Antibody replacements against Killer protein

The target is Killer protein from Enterobacteriaceae. Its site combines an N-terminal segment, a neighbouring helix bearing basic and hydrophobic side chains, and nearby strands and loops. All structures and outcomes here come from computer prediction, and none has been measured at the bench.

Target sequence: MIMNFRHKGLRDLFLLGKTSGVIPTQVKRLRHRLAVIDAACCLADIDMPGYRLHPLSGDRDGIWAISVSGNWRITFEFVNGDAYILDYEDYH

Starting antibody Fv: VH: QVQLVQSGAEVKKPGASVKVSCKAFGYTFIIFLMHWVRQAPGQGLEWVGWINPHNGRTNYAQKFQGRVTMTRDTSISTAYMELSRLRSDDTAVYYCAREKDGDLAFDIWGQGTMVTVSS VL: DIQMTQSPSSVSASVGDRVTIACRASESSRYGVNWYQQRPGKAPQLLIYASSNLQSGVPSRFSGSGSGTDFTLTINSLQPEDFATYYCQQGRVTHFTFGGGTKLEIK

Numbering runs sequentially along each chain. Antibody residues are marked VH or VL, and numbered residues without a chain label belong to the target. Each step is compared with the parent sequence, the best design so far.

Q: In CDR-H2, VH Asn52, VH His54 and VH Asn55 rest against target Met3, Leu15 and Met1, respectively. What happens with VH N52M, H54A and N55D together?

A: Predicted affinity is far lower, and the parent sequence stays. No reliable complex emerges. Removing a ring from Leu15 or putting a charge beside Met1 could be costly, but the three effects cannot be separated.

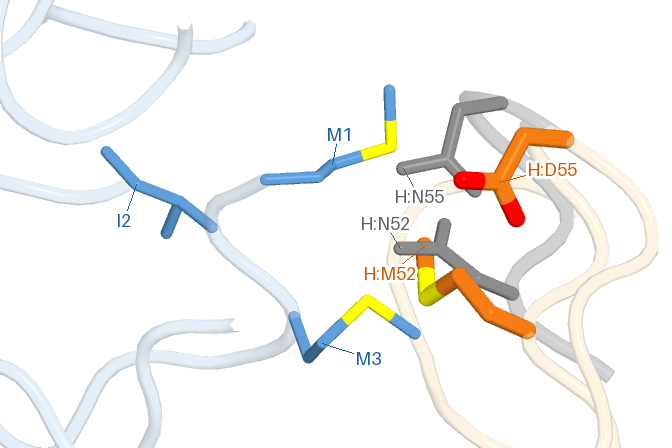
VH N55D and N52M near target Met1, Ile2 and Met3, with old side chains gray, new ones orange and target residues blue. Dashes in these pictures mark polar contacts in a single prediction; the description keeps to bonds found in a majority of the models.

Q: VH Thr28 grazes Leu16, and VH Ile31 lies against Arg11, Leu15 and Leu16. VL Arg30 touches Ile63, hydrogen-bonds to the Asp61 backbone and forms a salt bridge with Glu77. How do VH T28P, VH I31F and VL R30N fare?

A: They rank far lower and are dropped. VH Pro28 has no lasting contact, VH Phe31 keeps the same partners, and VL Asn30 retains only the backbone bond. VH Leu33 also leaves Asn4. The missing salt bridge may contribute, though this step does not isolate it.

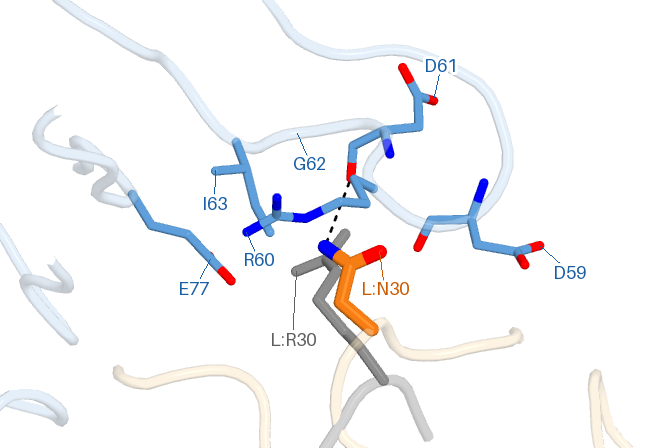
VL R30N with target Asp61, Ile63 and Glu77.

Q: VH Asp101 in CDR-H3 lies against Lys8 and forms salt bridges with both Lys8 and Arg11. What does VH D101R do?

A: It brings a large predicted loss and is discarded. The antibody cannot be placed with confidence, plausibly because a long, positive side chain now faces two positive target residues.

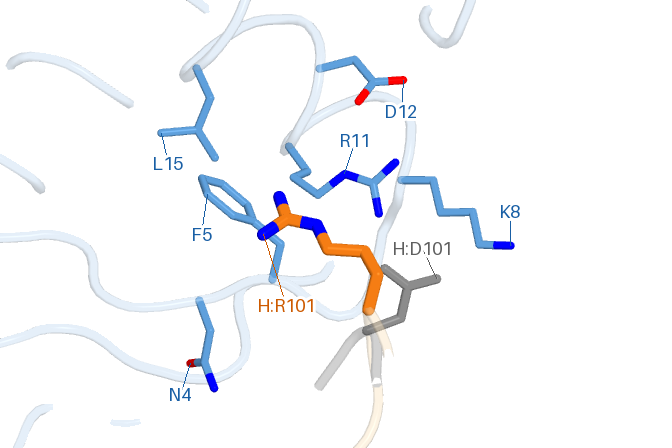
VH D101R laid onto the earlier pose, near target Lys8 and Arg11.

Q: VH Arg57 contacts Met1 and Met3 and pairs with the charge of Asp82. What follows from VH R57Y?

A: The variant badly underperforms in silico, with no dependable pose, and is set aside. Tyrosine could offer the methionines a surface, but it cannot form the salt bridge, which may be the problem.

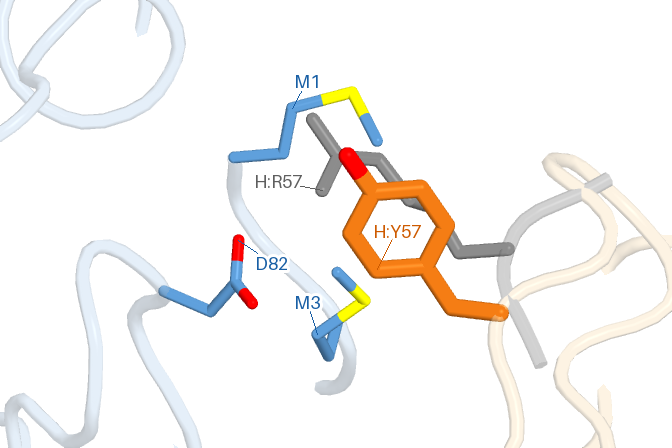
VH R57Y with target Met1, Met3 and Asp82.

Q: VH Phe106 in CDR-H3 has no consistent contact with the target. What is the effect of VH F106L?

A: Predicted affinity is higher, and this becomes the parent sequence. VH Leu106 makes no consistent contact either. Elsewhere VL Thr94 gains Val79, VL Val93 leaves Ile85, and VH Asp101 loses its salt bridge to Lys8. These shifts do not readily explain the gain; an indirect effect on loop shape is possible.

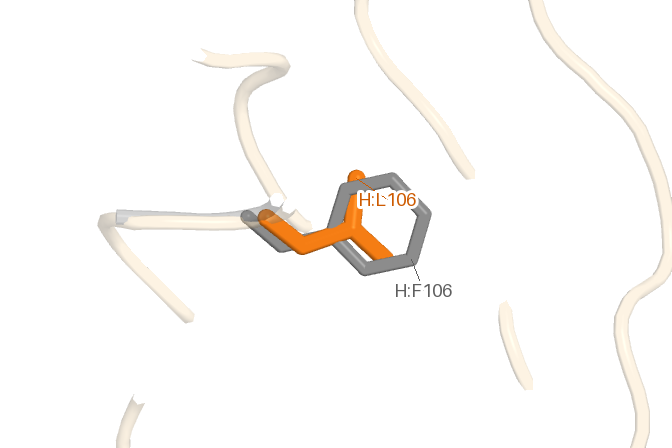
VH F106L, with no target residue close enough to draw.

Q: VH Phe32 only brushes Arg11. How does VH F32P compare?

A: It ranks about level, so the parent sequence stands. VH Pro32 has no stable contact, VH Asp101 gains packing against Arg11, and VH Leu33 leaves Asn4. The aromatic ring seems to contribute little here.

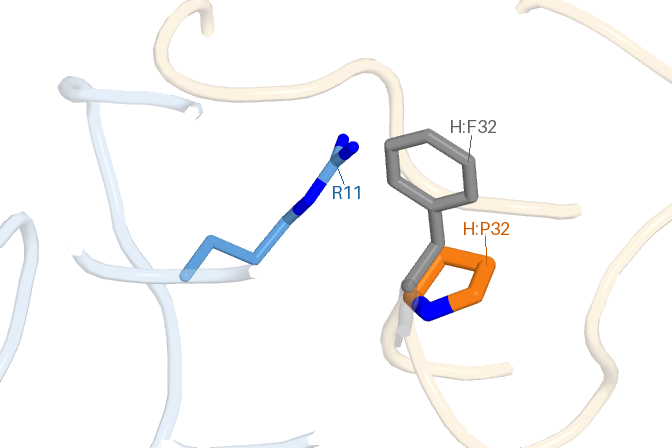
VH F32P with target Arg11.

Q: VH Leu104 sits against Ile85 and VL Val93 against Tyr84. VL Tyr31 touches Ile85 and Glu77, hydrogen-bonding to the latter. What comes of combining VH L104I, VL Y31L and VL V93P?

A: The combination is far inferior by the score and is not kept. Its pose is uncertain. Leucine lacks tyrosine's hydroxyl, isoleucine branches closer to the backbone, and proline restricts a loop, so any of the three might disturb this patch.

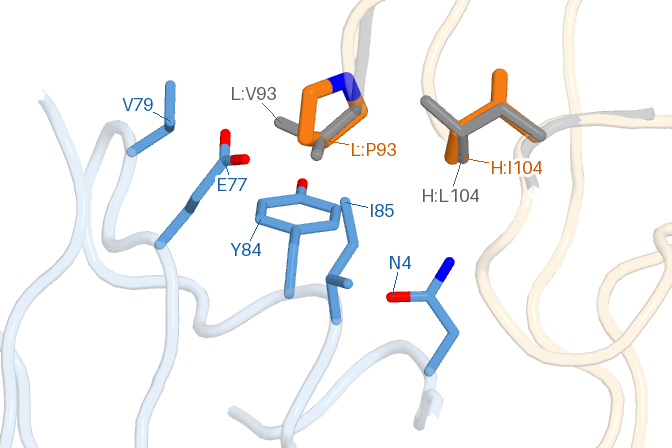
VL V93P and VH L104I with target Glu77, Tyr84 and Ile85.

Q: VL Val93 contacts Tyr84. What about VL V93M alone?

A: It ranks lower, and valine stays. VL Met93 reaches Val79 and Ile85 as well as Tyr84. However, VH Leu104 loses Ile85, VH Leu33 loses Asn4, and VH Gly102 loses its backbone bond to Phe5. The longer side chain appears to gain its contacts by displacing VH.

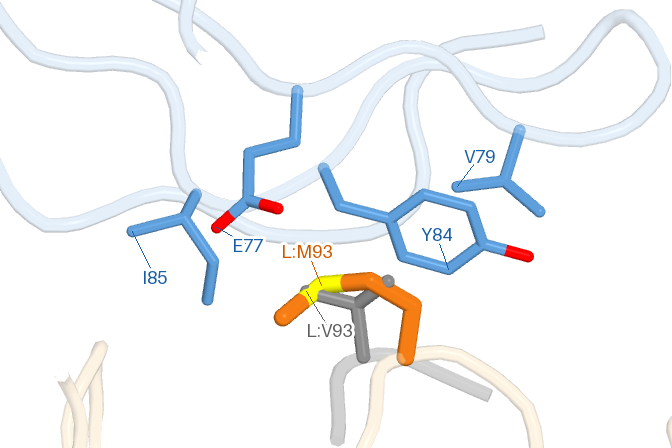
VL V93M with target Val79, Tyr84 and Ile85.

Q: The backbone of VH Gly102 hydrogen-bonds to the Phe5 backbone and to Arg6. How does VH G102Q perform?

A: There is a large predicted loss, so glycine remains. VH Gln102 leans on Arg6, but both bonds vanish, along with VH contacts to Asn4, Leu16 and Ile85. Glycine's small size and flexibility probably let the two backbones meet.

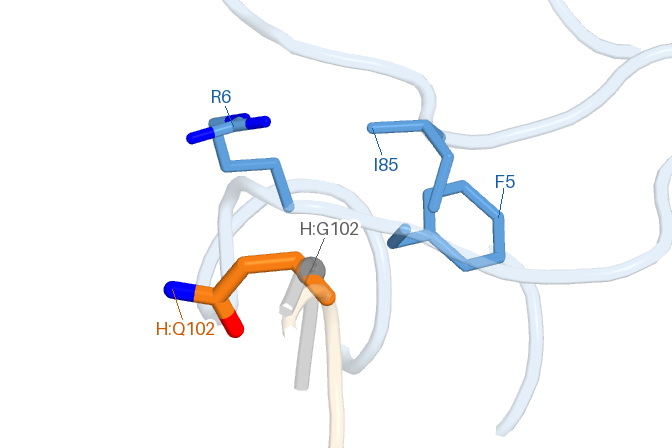
VH G102Q with target Phe5, Arg6 and Ile85.

Q: VH His54 rests on Leu15, while VL Val33 and VL Arg92 have no regular target partners. What do VH H54Y, VL V33L and VL R92S do together?

A: They underperform in silico and are left behind. VH Tyr54 still meets Leu15, and the two new VL residues remain unengaged. VL Val93 regains Ile85, but VH Leu104 loses it, VL Thr94 leaves Val79, and the bond from VH Gly102 to Phe5 disappears. The loops may have shifted, though no single replacement can be blamed.

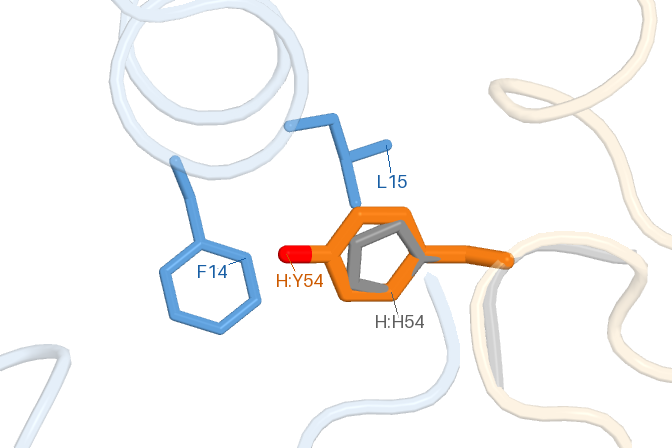
VH H54Y with target Phe14 and Leu15.

Q: In the current parent sequence, VH Asp101 forms a salt bridge with Arg11. What results from VH D101T?

A: It is superior by the score and is carried forward. VH Thr101 hydrogen-bonds to Arg11. A negative charge is apparently unnecessary: a small neutral side chain keeps a polar contact and may cost less to withdraw from water.

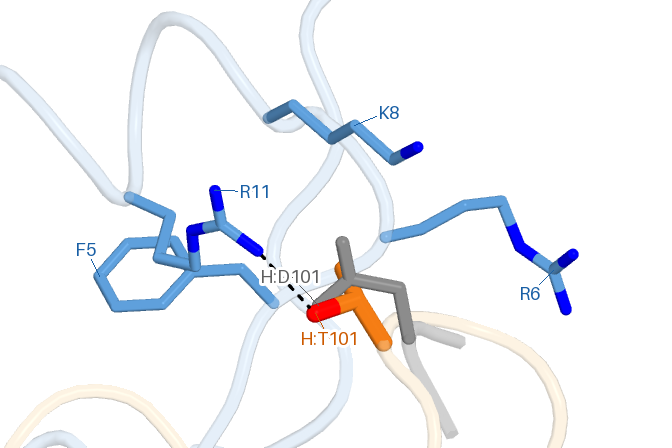
VH D101T with target Lys8 and Arg11.

Q: VH Thr28 skims Leu16, VH Leu33 lies against Asn4, and VL Phe96 has no persistent target contact. How do VH T28V, VH L33N and VL F96W compare?

A: They give a predicted gain, and all three enter the parent sequence. VH Val28 still skims Leu16, and VL Trp96 has no persistent contact. VH Asn33 hydrogen-bonds to the Met3 backbone, VH Asn52 trades its Met3 packing for a bond to that backbone, and VH Asn55 bonds to the Ile2 backbone. This polar network is a plausible cause, but no replacement is tested alone.

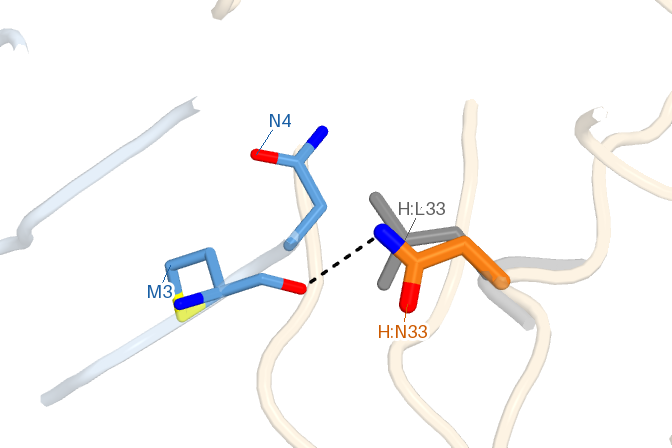
VH L33N with target Met3 and Asn4.

Q: VH Ile31 nestles against Arg11, Leu15 and Leu16. What does VH I31L change?

A: Predicted affinity is essentially unchanged, and isoleucine is retained. VH Leu31 touches the same residues, suggesting that this helix face accepts either aliphatic shape.

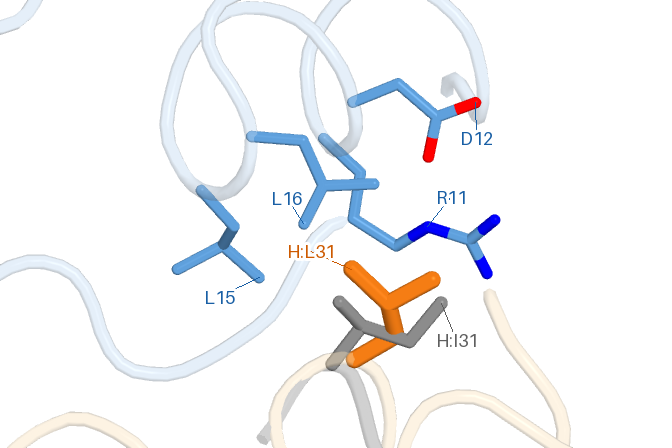
VH I31L with target Arg11, Leu15 and Leu16.

Q: With VH Ile31 still against Arg11, Leu15 and Leu16, what does VH I31D change?

A: The design ranks far lower and is rejected. No trustworthy pose is found. Aspartate could in principle pair with Arg11, but it likely sacrifices hydrophobic packing and strands a charge beside two leucines.

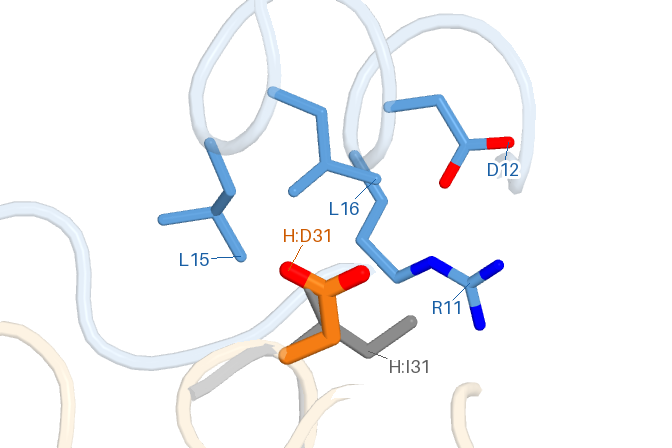
VH I31D laid onto the earlier pose, near target Arg11, Leu15 and Leu16.

Q: VH Thr101 now touches Lys8 and hydrogen-bonds to Arg11. What happens with VH T101R?

A: Predicted affinity is much lower, and threonine stays. As with VH D101R, the complex is uncertain. Arginine fares poorly whether it replaces an acidic or a neutral residue, which points to repulsion or crowding.

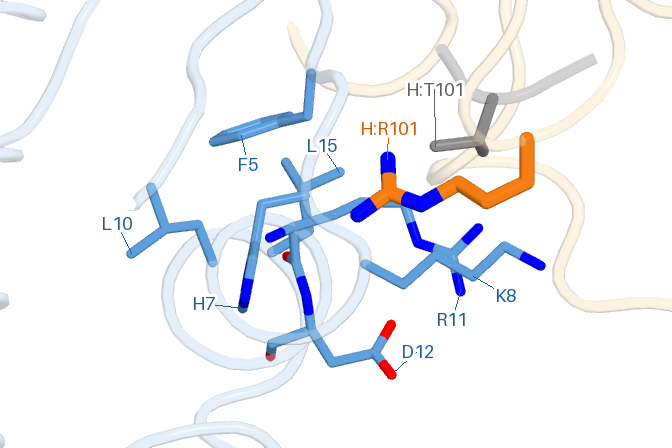
VH T101R laid onto the earlier pose, near target Lys8 and Arg11.

The best design overall carries VH T28V, L33N, D101T and F106L with VL F96W. Its predicted affinity is far higher than that of the starting antibody, and its interface is modelled with confidence.

Final sequence: VH: QVQLVQSGAEVKKPGASVKVSCKAFGYVFIIFNMHWVRQAPGQGLEWVGWINPHNGRTNYAQKFQGRVTMTRDTSISTAYMELSRLRSDDTAVYYCAREKTGDLALDIWGQGTMVTVSS VL: DIQMTQSPSSVSASVGDRVTIACRASESSRYGVNWYQQRPGKAPQLLIYASSNLQSGVPSRFSGSGSGTDFTLTINSLQPEDFATYYCQQGRVTHWTFGGGTKLEIK

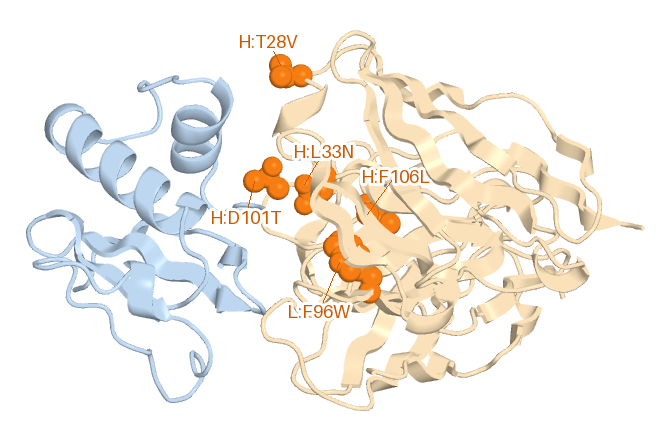
The whole final complex, with the target pale blue, the antibody pale orange and the changed side chains as orange spheres.

The predictions favor a binder that hydrogen-bonds to the target's N-terminal backbone, using asparagines at VH 33, 52 and 55 and glycine at VH 102, with VH Arg57 pairing with Asp82. Against the helix, they favor isoleucine or leucine at VH 31 and a small polar residue at VH 101, threonine ahead of aspartate. Leucine is preferred to phenylalanine at VH 106, away from direct contact. Around Val79, Tyr84 and Ile85, the modelled packing comes from VH Trp50, VH Leu104, VL Val93 and VL Thr94, while VL Arg30 and VL Tyr31 engage Glu77.

The predictions argue against arginine facing Lys8 and Arg11, aspartate beside Leu15 and Leu16, tyrosine at VH 57, and added bulk at VH 102 or VL 93, where new side-chain contacts come at the expense of backbone hydrogen bonding.